Student: The target is an IraD/Gp25-like domain-containing protein from Acinetobacter.

Target sequence: MMSCSTGQLLQDEIDSIQQSLTDILSTPLNLRIMRRNYGSRLADLIDQPVNDALIVQLYSAIYTPILRWENRISIEKIAVSNISSGGLMIDLEAVHLLSGQSLNLNIPLKMGAIA

Starting binder: PPEFLAFLLIDDDEMFKVSIMILKHIAESQPDERSIYRMVKVLVEELVENSEEPEDLYKRVVAYLEEQAENNPIFKIFLKAFKIYFKKIRKN

Structure prediction before any mutation:
């Protein structure tokens, strides 16, 4: 049996990227600091009725913060499902830039009112 | 609650890339023409409101749409809607 130390290092980086994307997309934007844009506005969008305008805003609200804050990947496709006030599921097809490896990342986001 | 802008505080090169991704997504979903006009209107509103150089960004997106329209009829509809809404918003 061959040691997979190189494969483990890439998997650790993929896990780090997964956590980073989750943090970015689940963190509300700080509206009092106009220069600071870490996070996304997804929580505010998913409370609205689903229509064509919301779809455009959702894709922008996902793609924009990832492009700005997670530079280790290039996104090729985004698919969003299970949109509700409690959350959504985001499926990303991406390329890990340093290795050239294709990634398929599944990001379940849980959002909503805190009791 | 405050209104959130889709392109909050990003530069025009990033805004172009995001716009292209949105247009590709719309094309893949194969929406009817009415839905195309509604979605493109929202995209144009966000571009004009947030762009540092909206006329330059417009030219870049139009060039992309013209290239795609050579091989895909849905992009002809995108191009028409994009030009119509950009002109309407810039006249105001």

Tutor: Every structure and outcome here comes from predictions of the interface, not from measurements.

Student: What does Ser35Asp, in the binder's third helix, do?

Tutor: Computed binding goes down. Ser35 hydrogen-bonds to the target's Asp52, and aspartate puts a second negative charge beside that residue. Repulsion is the likely cause. The starting design remains the parent, the best so far, on which the next change is made.

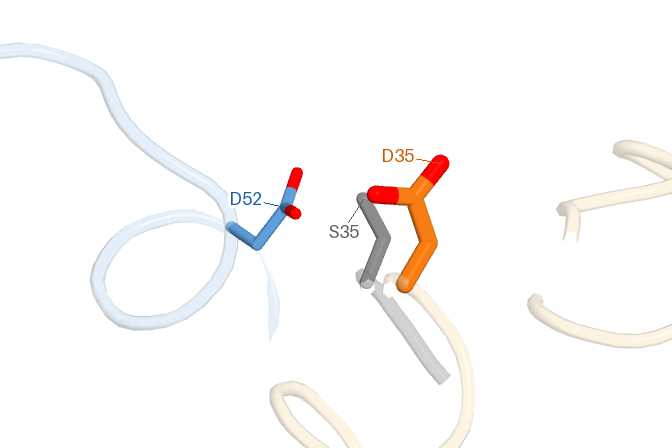
Ser35Asp beside target Asp52, with the old side chain gray, the new one orange and the target blue. In every panel, a dashed line is a polar contact in that particular model; the text counts only contacts that most of the models share.

Student: And Pro2Val, in the first helix?

Tutor: It sends computed binding sharply down. Pro2 has no consistent contact with the target, and the mutant cannot be placed reliably, so the contacts offer no explanation.

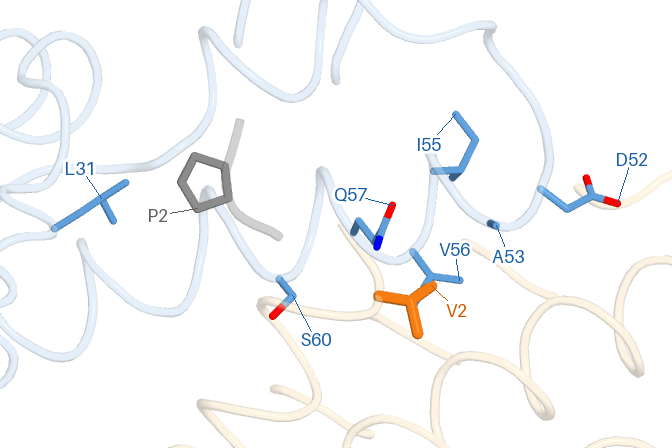
Pro2Val laid onto the parent's pose, with target residues including Asp52, Val56 and Ser60.

Student: What about Met21Phe, in the second helix?

Tutor: Computed binding goes up, and this mutant becomes the parent. Methionine rests against the target's Tyr63. Phenylalanine keeps that contact and also reaches Ile75, Lys77 and Ile78 on a target strand. Its broad, rigid ring probably covers the space between helix and strand better. The gain comes even though binder Ile10 leaves target Thr64 and binder His25 loses its hydrogen bond to target Tyr59.

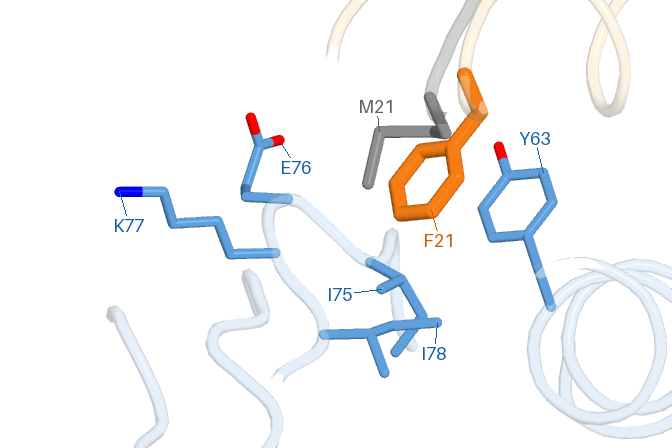
Met21Phe with target Tyr63 and the stretch from Ile75 to Ile78.

Student: How does Met39Leu, in the third helix, fare?

Tutor: There is a large drop in computed binding. Both side chains lie against the target's Asp52 and Val56. Elsewhere, binder Glu46 loses a hydrogen bond to target Ser60, while binder Ile10 meets target Arg68. Branched leucine may fit less easily than flexible methionine, although the local contacts don't show it.

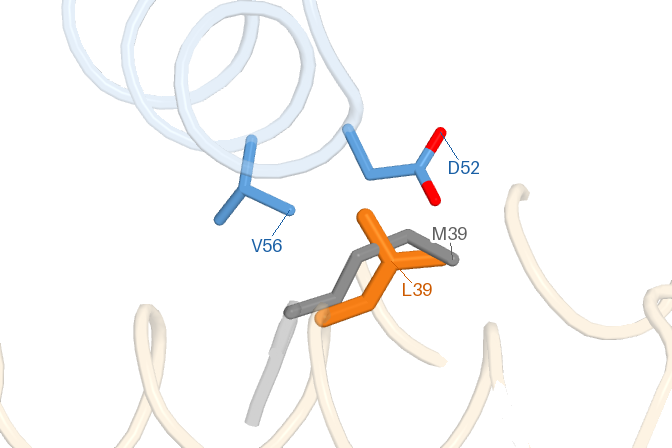
Met39Leu with target Asp52 and Val56.

Student: What happens with Phe21Val?

Tutor: Computed binding goes far down. Valine still touches the target's Tyr63 but no longer reaches the strand. Binder His25 regains its hydrogen bond to target Tyr59, and binder Glu46 loses its bond to Ser60. Being hydrophobic seems insufficient at this position without the size to span the gap, so Phe21 stays.

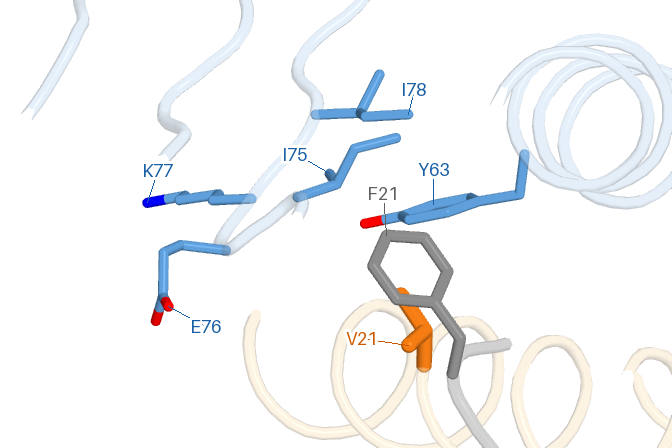
Phe21Val with target Tyr63, Ile75, Lys77 and Ile78.

Student: And Phe21Met + Val42Trp + Leu43Met?

Tutor: Together they bring computed binding down steeply. Met21 keeps only the target's Tyr63. In the third helix, Trp42 retains valine's contacts with target Ala53 and Val56 and adds Gln57, while residue 43 just grazes Val56 either way. The binder shifts, its Ile10 returns to target Thr64, and its Glu46 loses a salt bridge to Arg41 and the hydrogen bond to Ser60. Removing Phe21 probably contributes, given the earlier comparison, but the effects of the other changes can't be separated.

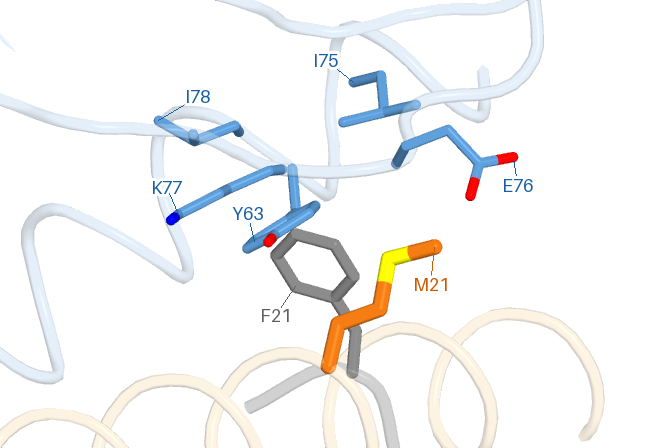
The Phe21Met change with target Tyr63 and Ile75 through Ile78.

Student: What comes of Lys17Arg + Ile22Val + Ser35Arg?

Tutor: Computed binding rises, and all three changes pass into the new parent. In the second helix, Arg17 lies against the target's Leu67 as lysine did. Val22 keeps isoleucine's contact with target Ser60 and adds Tyr59, and binder Val18 now meets Ser60 too. Arg35 replaces serine's hydrogen bond to target Asp52 with a salt bridge and close packing. That fits the charge preference suggested by Ser35Asp, but no single change can take the credit.

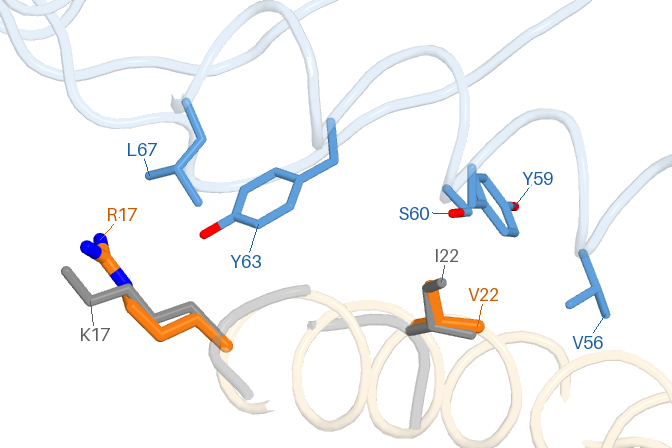
Ile22Val and Lys17Arg with target Val56, Tyr59, Ser60, Tyr63 and Leu67.

Student: What does Phe7Tyr do?

Tutor: Computed binding stays about level, so the parent is kept. Neither ring at this first-helix position holds a contact with the target, which presumably leaves the added hydroxyl little to offer. Binder Val42 loses a contact with target Gln57 at no evident cost.

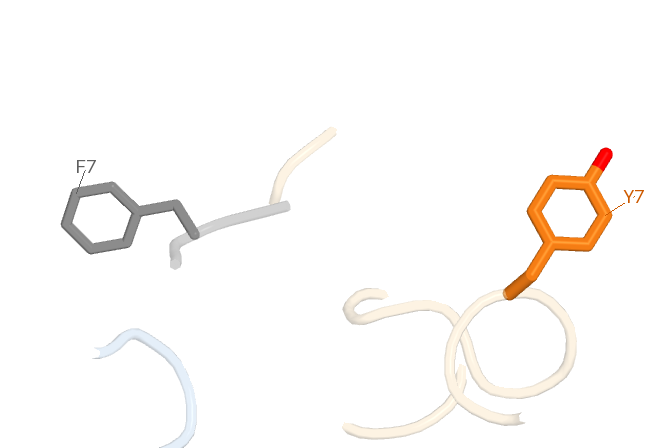
Phe7Tyr, with the parent laid onto the mutant's pose and no target residue near enough to draw.

Student: And Leu5Ser, in the same helix?

Tutor: Computed binding falls a long way. Leu5 has no lasting target contact, and serine only brushes the target's Arg41, yet the pose moves. Binder Ala6 meets target Ser60, and binder Leu9 engages Asn37 and Arg68. Meanwhile binder Glu46 loses Arg41 and Ser60, and binder Val42 loses Gln57. Perhaps leucine supports the binder's own fold in a way that a small polar residue cannot.

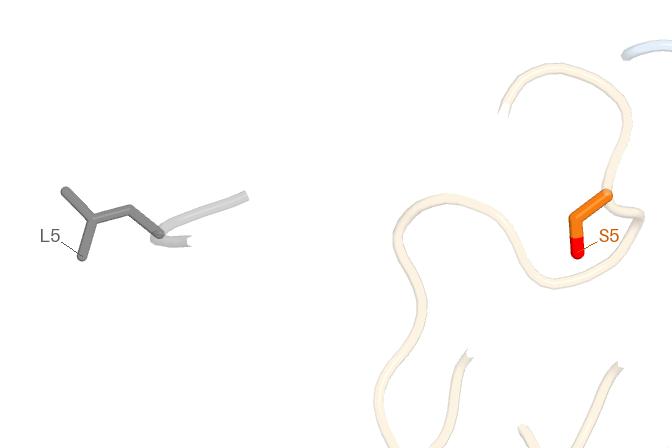
Leu5Ser, with the parent laid onto the mutant's pose and no target residue within drawing range.

Student: How about Arg38Tyr, in the third helix?

Tutor: This one takes computed binding down. Arginine's salt bridge with the target's Asp52 gives way to a ring lying against Asp52 and Ala53. Binder Arg35 also stops packing against Asp52, and binder Glu46 loses its bond to target Ser60. From this mutant alone, either the missing charge or the ring's bulk could be responsible.

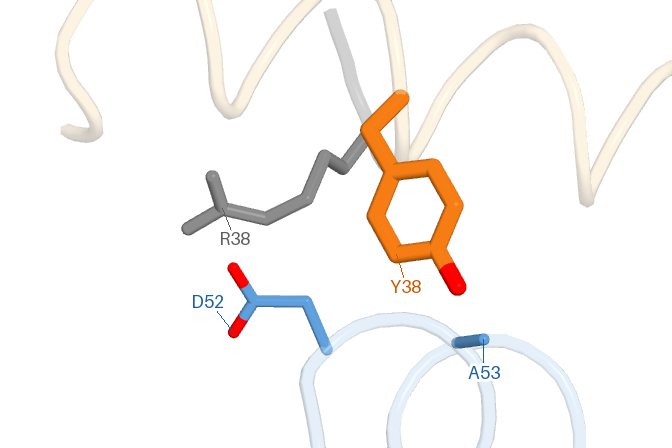
Arg38Tyr with target Asp52 and Ala53.

Student: What about His25Gln, in the second helix?

Tutor: Computed binding goes up, making this the parent. Histidine touches the target's Tyr59 and Lys77 and hydrogen-bonds to the backbone of Ile78. Glutamine does all that and also settles against Ile78, while binder Val42 loses target Gln57. A flexible side chain ending in an amide may suit the strand's backbone better than a stiff ring does.

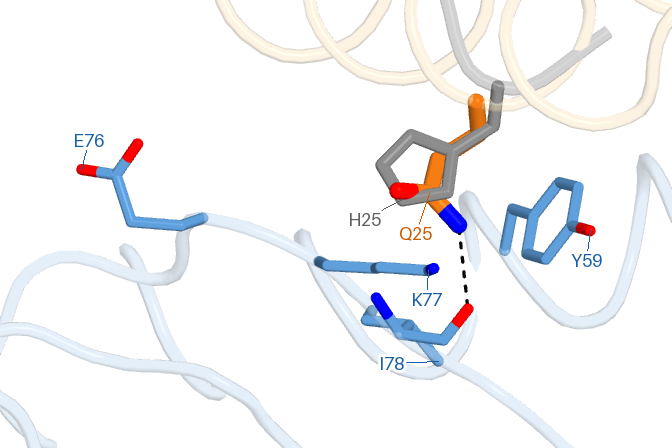
His25Gln with target Tyr59, Glu76, Lys77 and Ile78.

Student: How does Val42Thr compare?

Tutor: It leaves computed binding essentially unchanged, and Val42 stays. Threonine has nearly valine's shape and meets the same target residues, Ala53 and Val56, while binder Met39 picks up target Ile55. The site appears to tolerate a hydroxyl on a compact side chain.

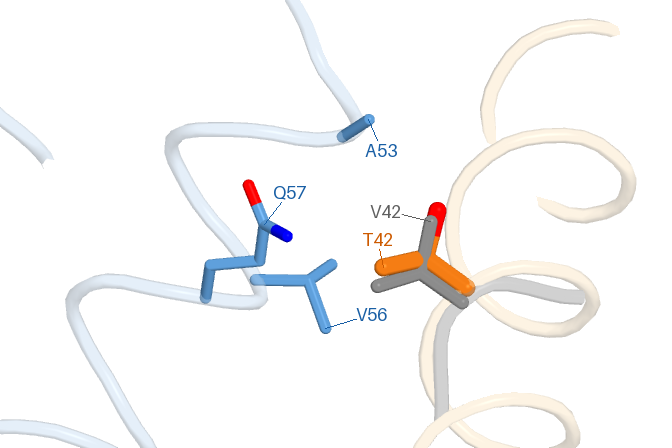
Val42Thr with target Ala53, Val56 and Gln57.

Student: And Ile10Leu, in the loop after the first helix?

Tutor: Computed binding goes down heavily. In this parent Ile10 has no regular target contact, whereas leucine reaches the target's Thr64 and Arg68. Binder Leu9 gains contacts with Asn37 and Arg68, and binder Gln25 bonds to the backbone of target Glu76. However, binder Glu14 no longer packs against Arg68, and binder Glu46 loses Ser60. The new contacts may displace more useful ones, so touching more of the target need not help.

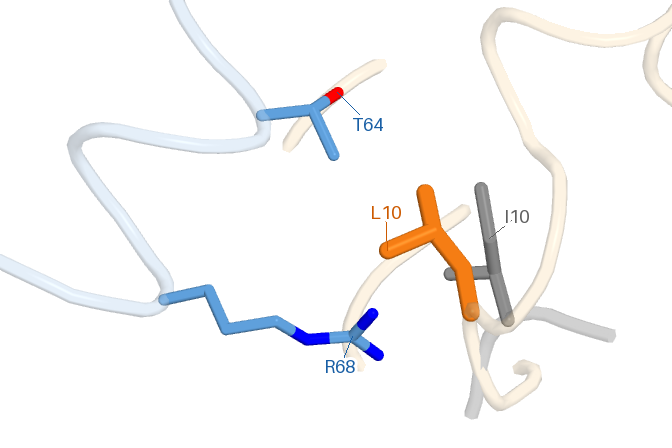
Ile10Leu with target Thr64 and Arg68.

Student: What happens with Met39Gln?

Tutor: Computed binding holds about steady, and the parent keeps methionine. Glutamine preserves the contacts with the target's Asp52 and Val56 and adds a hydrogen bond to the Asp52 backbone, while binder Val42 regains target Gln57. Set beside Met39Leu, this suggests that a long, slender shape matters more here than hydrophobicity.

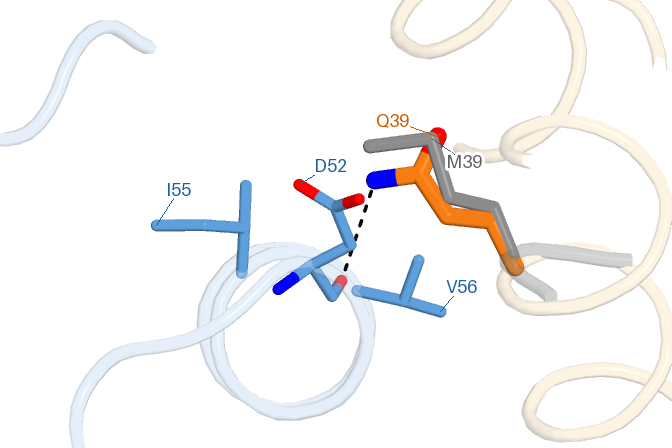
Met39Gln with target Asp52, Ile55 and Val56.

Student: What does Leu9Phe, in the loop, do?

Tutor: There is no real change in computed binding, so Leu9 remains. Leucine only skims the target's Arg68, and phenylalanine finds no consistent partner, so little seems to be at stake.

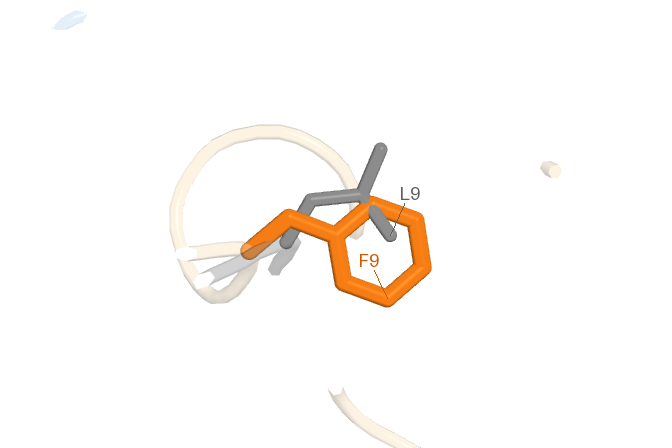
Leu9Phe, with no target residue close enough to show.

Student: And Arg38Asn?

Tutor: Computed binding is about the same, and the parent stands. Asparagine gives up the salt bridge with the target's Asp52 and makes no lasting contact in its place. That bridge therefore looks dispensable, perhaps because binder Arg35 already pairs with Asp52. The drop with Arg38Tyr more likely comes from the ring than from the lost charge.

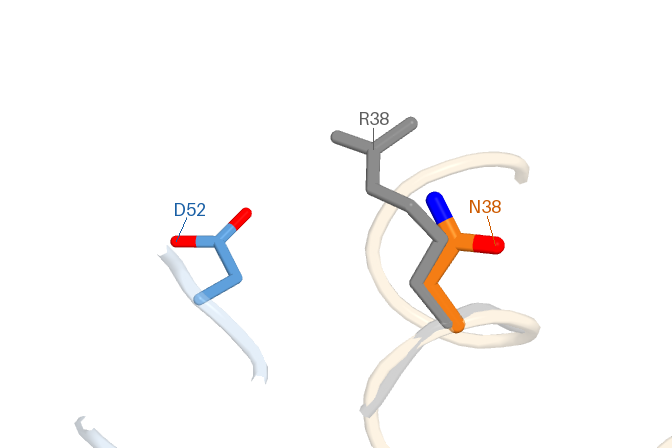
Arg38Asn with target Asp52.

Student: Which design is best overall?

Tutor: The one carrying Lys17Arg + Met21Phe + Ile22Val + His25Gln + Ser35Arg. Its computed binding is far above the starting design's, and its interface is predicted with confidence.

Final binder: PPEFLAFLLIDDDEMFRVSIFVLKQIAESQPDERRIYRMVKVLVEELVENSEEPEDLYKRVVAYLEEQAENNPIFKIFLKAFKIYFKKIRKN

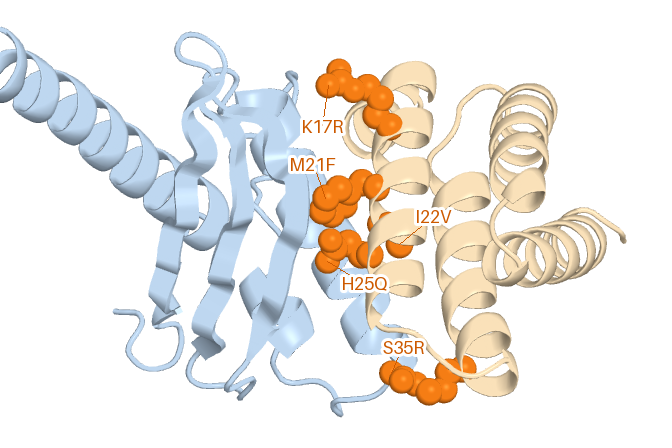
The whole final complex, with the target pale blue, the binder pale orange and the side chains that differ from the start as orange spheres.

Student: So what does this target want from a binder?

Tutor: The predictions favor an interface carried by the binder's second and third helices. On the second, they favor an aromatic ring at 21, spanning the target's Tyr63 and neighboring strand, and glutamine at 25, bonding to the backbone of target Ile78. The best design also has valines at 18 and 22 around target Ser60, and Arg17 against Leu67. Its Glu14 pairs with target Arg36 and Arg68, and its Glu28 with Lys77, though none of these supporting positions is tested alone.

On the third helix, the predictions favor a slender methionine or glutamine at 39 and a compact valine or threonine at 42, both over target Val56. Arginine at 35 plausibly suits target Asp52, and 38 accepts arginine or asparagine. Binder Glu46's hydrogen bond to target Ser60 looks worth preserving, since many poorer mutants lose it, though that is only an association.

They disfavor a negative charge at 35, a small side chain at 21, tyrosine at 38, and leucine at 10 or 39. They also argue for care with binder Pro2 and Leu5, where the changes tried sharply lower computed binding although neither original residue has a steady hold on the target.